The surface covered by the binder was a largely nonpolar patch on a rhodanese-like domain-containing protein from Pseudomonadota, formed by helix ends, short strands and their connecting loops, and bordered by charged side chains. The binder was a nanobody (VHH) of 115 residues. All structures and changes in binding described here were predicted by computation, and none was measured.

Target sequence: MSKSSAERVAAAKAEIESVDVETAKGLIGNNRYVFVDVRDSAELEAGKIPGSVHSHRGGLEFALDAASDFRNPELTGGRTLVMVCGSGGRAALATKLAIEFGHPAVCLEGGMKAWIGADGPLSGA

Starting nanobody sequence: QVQLQESGGGLVQAGGSLRLSCAVSGITFSIKVMYWYRQAPGKQRELVAIILIGGKTNYADSAKGRFTISRDNTKNTVYLQMDNLKPEDTAVYYCNALKNLVEYWGQGTQVTVSS

Here is the predicted structure of the unmutated complex.
């Protein structure tokens, strides 16, 4: 029997670490961490976390793989990845994937919805 | 206060084995992801192995096939079994955990592999 998307997200959340928005705000400008926005490009039009790296969920396996021609050096340099999506589900799956590729990673609780609701800084639009 | 304490390091001849332990104490929550790092003199600290609370693991290329990370969630303890040790494995080994981005590090345990 296959798992539902909700079951897959719950299983990932049970095995990964998360960070709340107030703690994550303190990481802006900290070179040991990088925010990774896994939303689709259209979602970024309303703004993004300052300094974040965009790596949409559909290409992430290749971006995370240091052996891939499509790797993103911003993701494979040893920094802790703070995975971000709209509300946390895609980011939880992305966090587990990043750990399985050998990268330290955590998930932003509540995603951009929670970030914006807590008056988190934004760039772009 | 949360504390991580490594043990099991020492001097061993090349080809030998050691088992490191990392005991986590002072917590009221489960640590979902645990890491082993190592740092040789004059080198940057490098990730060695990762283990999730569900038992999935990942290893640096230098450790694959020789090292095995495991955990006992009832004791909040993580182990690193190191087999077929080489002089290049000589380093201080650290366990590490993140919780809400608070970094917890042990004091480290020295592993010295003689030729």
């Amino acid at each position: 029997m296959s798992k539902s998307s909700a079951e897959r997200v719950a299983a990932a959340k049970a095995e990964i670490e998360s960070v709340d928005v107030e703690t994550a705000k303190g990481l802006i400008g900290n070179n040991r961490y990088v925010f990774v926005d896994v939303r689709d490009s259209a979602e970024l039009e309303a703004g993004k976390i300052p300094g974040s790296v965009h790596s949409h969920r559909g290409g992430l396996e290749f971006a995370l793989d240091a052996a891939s021609d499509f790797r993103n050096p911003e993701l494979t340099g040893g920094r802790t990845l703070v995975m971000v999506c709209g509300s946390g589900g895609r980011a939880a799956l992305a966090t587990k994937l990043a750990i399985e590729f050998g990268h330290p990673a955590v998930c932003l609780e509540g995603g951009m919805k929670a970030w914006i609701g807590a008056d988190g800084p934004l760039s772009g639009a | 206060q949360v504390q991580l304490q490594e043990s099991g390091g020492g001097l061993v001849q090349a080809g030998g084995s050691l088992r490191l332990s990392c005991a986590v104490s002072g917590i009221t929550f489960s640590i979902k992801v645990m890491y082993w790092y190592r740092q040789a003199p004059g080198k940057q600290r490098e990730l060695v192995a990762i283990i999730l609370i569900g038992g999935k693991t990942n290893y640096a290329d230098s450790a694959k096939g020789r090292f095995t990370i495991s955990r006992d969630n009832t004791k909040n303890t993580v182990y690193l079994q190191m087999d077929n040790l080489k002089p290049e494995d000589t380093a201080v080994y650290y366990c590490n955990a993140l919780k809400n981005l608070v970094e917890y590090w042990g004091q480290g345990t020295q592993v010295t592999v003689s030729s």

Residues were numbered sequentially along each chain, without an antibody numbering scheme. In the starting model, the nanobody's first binding loop, CDR1, lay against target residues K13 to E17, I99 and P104. CDR2 covered target E15, I99, E100 and G102, while CDR3 extended from target E17 and V19 to L27, R32, Y33 and V106. Each candidate carried one mutation of the current lead, the best design up to that point, and was compared with it. The starting nanobody was the first lead.

The CDR3 mutation N100->Y left predicted affinity about the same. Binder N100 had rested against target V19 and formed hydrogen bonds with target D20 and T23. The tyrosine kept the contacts with V19 and T23, gave up D20, and bonded through its backbone to target E17. Elsewhere, binder Y35 gained a hydrogen bond to the backbone of target I99, while binder K32 lost its bonds to target K13 and E17. Gains and losses may have cancelled, and the mutation was not carried forward.

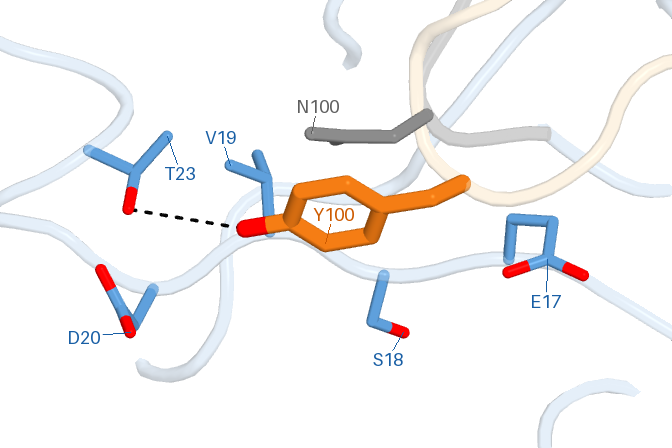
N100->Y near target E17, V19, D20 and T23, with the old binder overlaid on the new pose, the old side chain in gray, the new one in orange and target residues in blue. The close-ups each come from a single predicted structure, whose polar contacts are dashed; the text counts only contacts that most of the models share.

With K56->N in CDR2, the nanobody was predicted to bind more tightly. The lysine had formed a salt bridge with target E100, but it also sat close to the positive charge of target K96. Asparagine only grazed these residues and target E15. Relief of charge repulsion therefore seemed to be worth more than the salt bridge, and this candidate became the current lead.

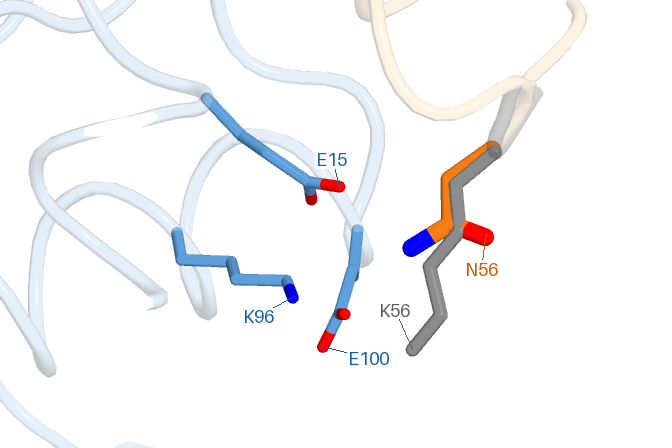
K56->N with target E15, K96 and E100.

The mutation I50->L, also in CDR2, sharply decreased predicted affinity. Binder I50 had been seated against target I99 and G102, whereas the leucine candidate could not be placed reliably on the target, leaving no new contacts to compare. The two side chains have the same size but branch at different carbons, which suggested that shape mattered here as well as hydrophobicity. The current lead kept I50.

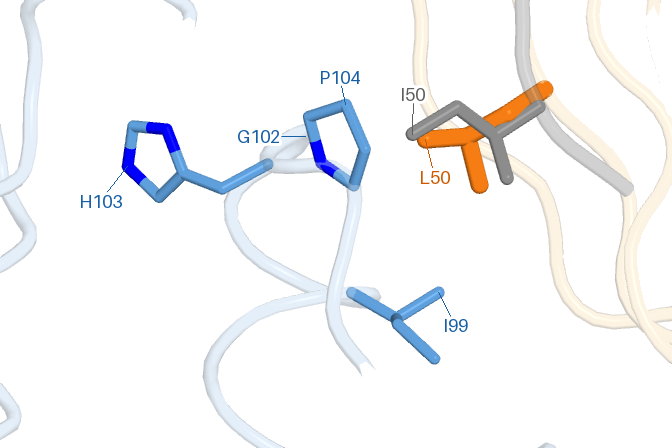
I50->L beside target I99, G102, H103 and P104.

The candidate carrying L101->F in CDR3 was predicted to bind much more weakly. Leucine had occupied a hydrophobic site lined by target V19, L27, Y33 and V106. Phenylalanine still reached V19 and L27 and added target T23, but no longer met Y33 or V106. Its binder neighbour N100 also lost contact with target V19 and D20. The larger, rigid ring probably fitted the site poorly and displaced the loop, and a new contact between binder L98 and target V106 did not compensate. L101 was retained.

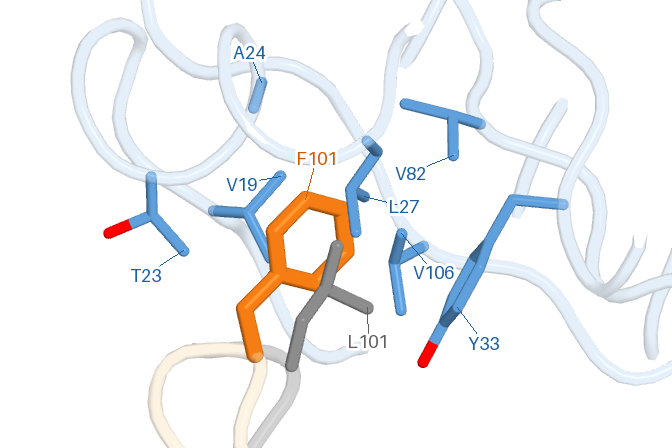
L101->F among target V19, T23, L27, Y33 and V106.

Predicted affinity decreased with E103->D in CDR3. Both glutamate and aspartate made a salt bridge with target R32 and a hydrogen bond with target Y33, so the contacts did not explain the difference. Aspartate is one methylene shorter and may have reached the same partners with poorer geometry. The current lead was unchanged.

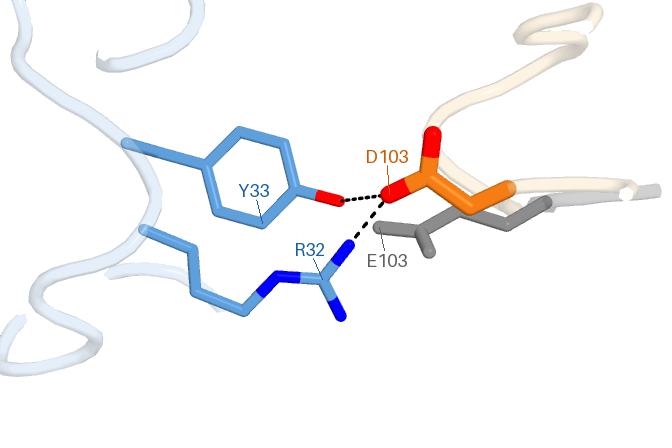
E103->D with target R32 and Y33.

In CDR2, N56->L increased predicted affinity. Where asparagine had made only glancing contact, leucine lay against target E100, and binder V33 gained contacts with target I16 and E17. Glutamate has a nonpolar stem beneath its charged tip, and leucine may have used that surface without restoring the repulsion from target K96. This candidate took over as the current lead.

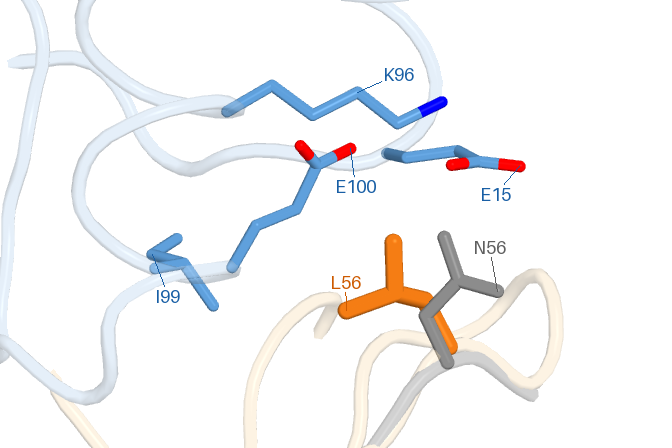
N56->L near target E15, K96, I99 and E100.

After the CDR1 mutation Y35->F, the nanobody was predicted to bind more weakly. Either ring rested on target P104, but the candidate lost the backbone hydrogen bond from binder K32 to target E17, along with the contacts of binder V33 with target I16 and binder L52 with target E15. The tyrosine hydroxyl had no steady target partner in the current lead, so any contribution it made may have been indirect, through the seating of nearby residues. Y35 stayed.

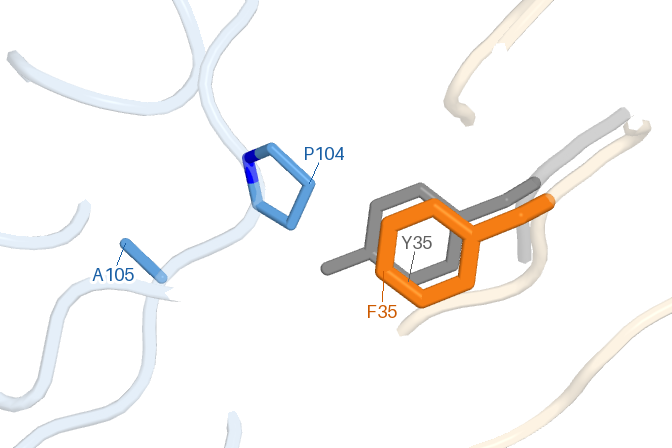
Y35->F beside target P104 and A105.

E103->D was then applied to the lead containing L56, and predicted affinity again decreased. Aspartate preserved the salt bridge with target R32 but this time lost the hydrogen bond to target Y33, while binder L101 picked up a contact with target T23. Both aspartate candidates were consistent with a site better suited to the reach of glutamate, which was kept.

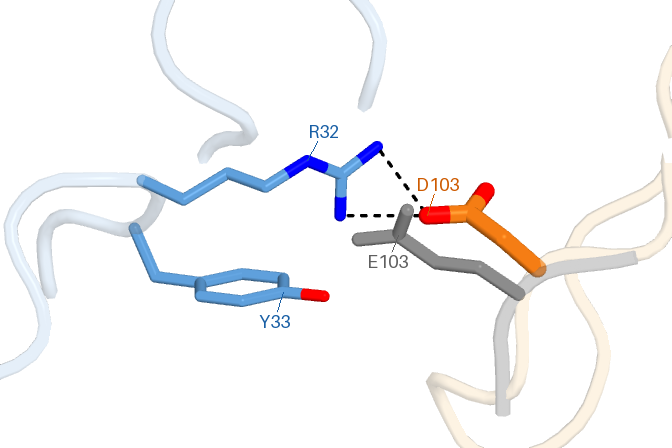
E103->D alongside target R32 and Y33.

The candidate with N58->Y in CDR2 was predicted to bind more tightly. Asparagine had touched target G102 and formed a hydrogen bond with the backbone of target E100. Tyrosine gave up that bond and spread across target F101 and G102, and binder framework residue L47 also came into contact with G102. Glycine leaves the backbone exposed, and a flat ring plausibly covered it better than a small amide. Y58 joined L56 in the current lead.

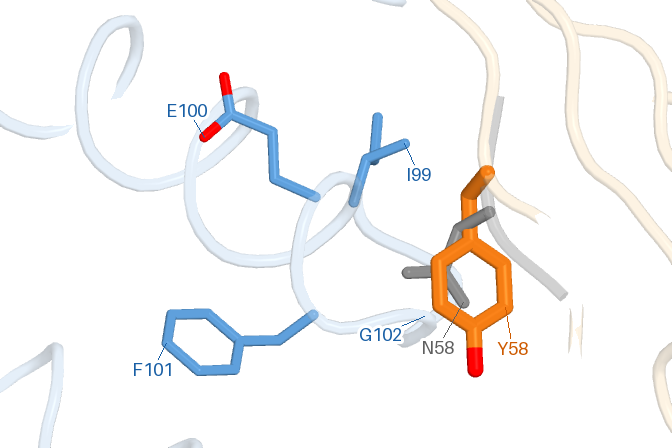
N58->Y with target I99, E100, F101 and G102.

The mutation L56->N produced a large decrease in predicted affinity. The leucine's contact with target E100 disappeared, and asparagine merely brushed target E15 and K96. Binder V33 lost target I16 and E17, while binder Y58 shifted from target F101 toward I99 and E100. This agreed with the earlier comparison of the two residues and suggested that leucine also helped to position the nearby tyrosine. The current lead retained L56.

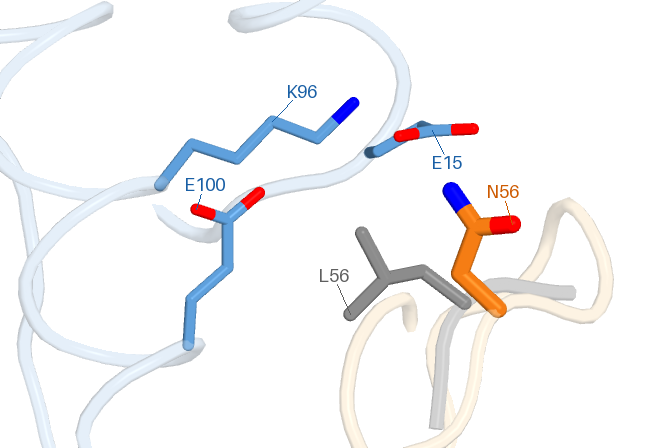
L56->N near target E15, K96 and E100.

Predicted affinity increased with V102->P in CDR3. Valine had made no consistent contact with the target, whereas proline settled against target L27 and Y33. Hydrogen bonds appeared between the backbone of binder E103 and target Y33, and between binder Y35 and the backbone of target A105, and binder L98 reached target P104. In exchange, binder V33, L52 and N100 lost contact with target E17, E15 and V19, respectively. Proline restricts the backbone, so it may have held CDR3 in a suitable shape while adding nonpolar contact. The mutation was carried into the current lead.

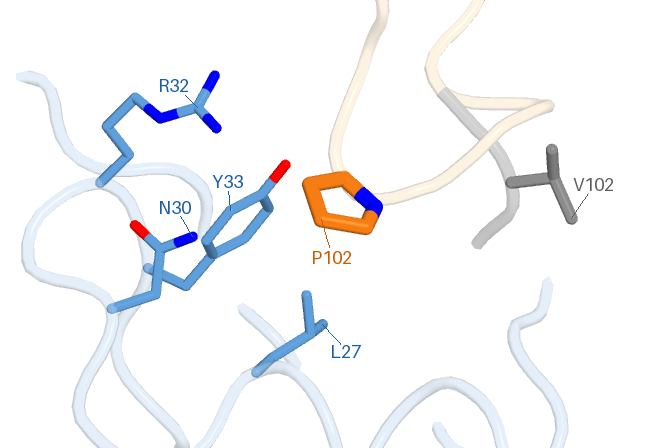
V102->P with target L27, N30, R32 and Y33, with the old binder overlaid on the new pose.

With L98->F in CDR3, the nanobody was predicted to bind more weakly. Leucine had touched target P104 and V106, and phenylalanine kept V106 but traded P104 for target V19. Although binder N100 gained a hydrogen bond to target D20, binder L101 lost its contacts with target V19, Y33 and V106. The ring appeared to compete with L101 for the same hydrophobic surface, and it was not adopted.

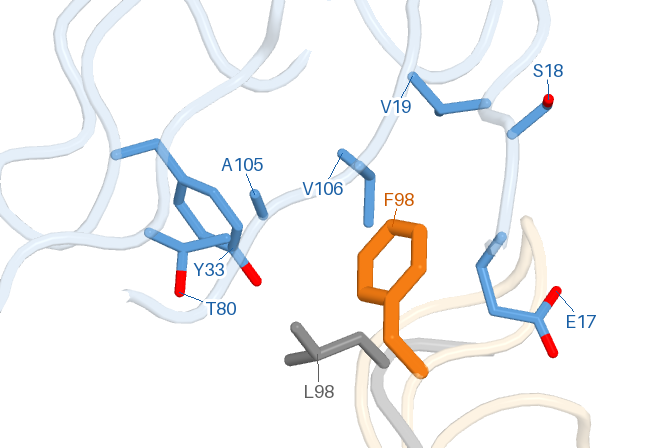
L98->F among target E17, V19, Y33, A105 and V106.

In CDR2, Y58->D greatly decreased predicted affinity. Tyrosine had covered target F101 and G102, and no dependable binding arrangement emerged for the aspartate candidate. Loss of the ring and the arrival of a negative charge near target E100 were both plausible causes, though they could not be separated. Y58 remained in the current lead.

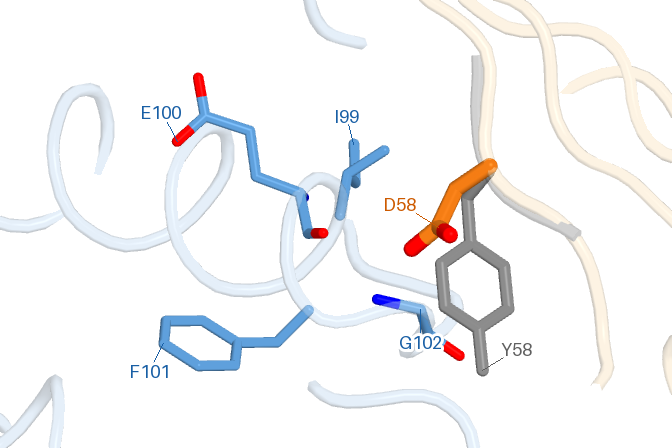
Y58->D near target I99, E100, F101 and G102, with the candidate overlaid on the earlier pose.

The candidate bearing Y35->R in CDR1 was predicted to bind far more weakly. In the current lead, tyrosine lay on target P104 and bonded to the backbone of target A105. With arginine, the position of the nanobody was too uncertain for contacts to be assigned. Together with the phenylalanine result, this suggested that the site favored both the ring and its hydroxyl, which a flexible, charged side chain could not replace. The tyrosine was kept.

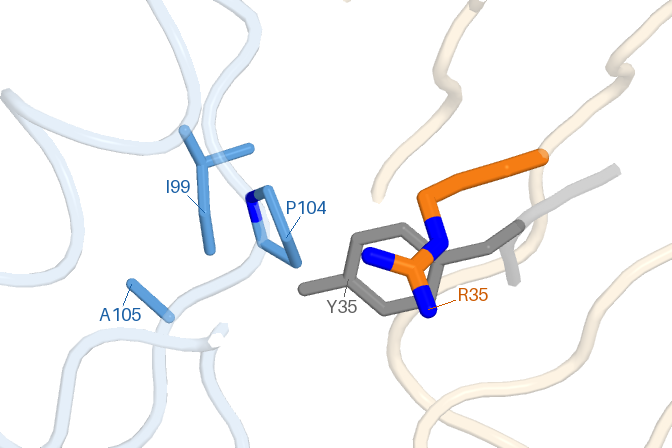
Y35->R beside target I99, P104 and A105.

For K32->Y in CDR1, predicted affinity decreased steeply. Lysine had run along target A14, E15, I16 and E17, with hydrogen bonds from its side chain to the backbone of target K13 and from its own backbone to E17. The tyrosine candidate yielded no trustworthy model of the complex. Backbone carbonyls exposed at the end of a helix suit a positive charge, which may explain why a bulky, neutral ring was a poor substitute. The current lead did not change.

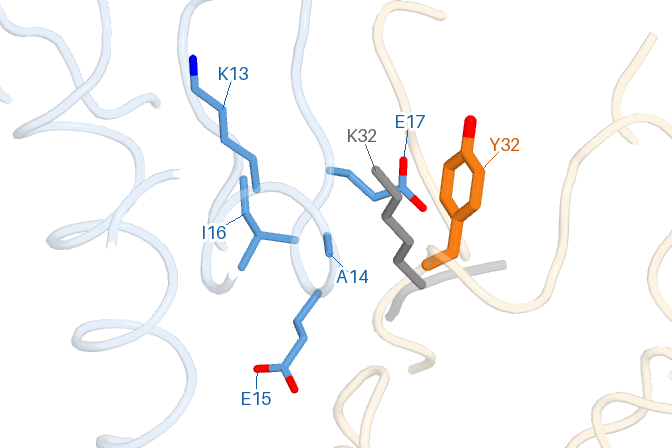
K32->Y along target K13 to E17, with the candidate overlaid on the earlier pose.

At the same position, K32->S gave a candidate predicted to bind much more weakly. Its placement on the target was also unresolved, but serine is uncharged and was probably too short to follow target A14 to E17 and reach the K13 backbone. The results for a large and a small replacement pointed to lysine's combination of length, flexibility and charge, without isolating any one property. K32 was retained.

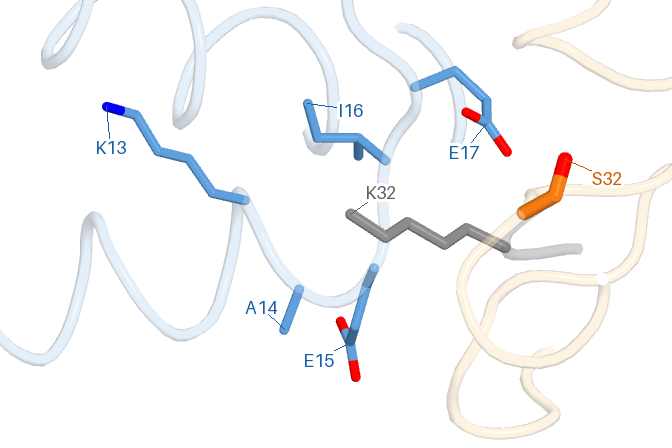
K32->S along target K13 to E17, with the candidate overlaid on the earlier pose.

The best design overall carried K56->L, reached by way of asparagine, together with N58->Y and V102->P. It was predicted to bind far more tightly than the starting nanobody, and its interface was modelled with confidence.

Final nanobody sequence: QVQLQESGGGLVQAGGSLRLSCAVSGITFSIKVMYWYRQAPGKQRELVAIILIGGLTYYADSAKGRFTISRDNTKNTVYLQMDNLKPEDTAVYYCNALKNLPEYWGQGTQVTVSS

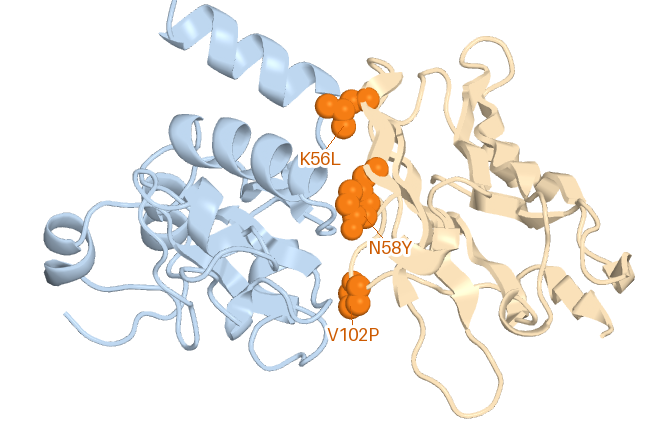
The whole final complex, with the target in pale blue, the binder in pale orange and the side chains that differ from the start as orange spheres.

Taken together, the predictions favored a binder with closely fitted nonpolar side chains over the middle of this surface and long charged ones at its edges. In CDR1, they favored lysine at position 32 against the target backbone from K13 to E17, and tyrosine at 35 over target P104 and A105. In CDR2, they favored isoleucine at 50 on target I99 and G102, an uncharged leucine at 56 beside target E100, and a tyrosine ring at 58 across target F101 and G102. In CDR3, leucines at 98 and 101 and proline at 102 suited the patch formed by target V19, L27, Y33, P104 and V106, with glutamate at 103 reaching target R32 and Y33. Binder position 100 accepted either asparagine or tyrosine.

The predictions argued against enlarging binder L98 or L101 to phenylalanine, changing the branching of I50, shortening E103, removing the hydroxyl of Y35 or replacing K32 with serine or tyrosine. They also disfavored arginine at binder position 35, lysine or asparagine at 56, and aspartate at 58. Added nonpolar contact raised predicted affinity where the target had been only lightly covered, whereas extra bulk lowered it where a leucine already fitted.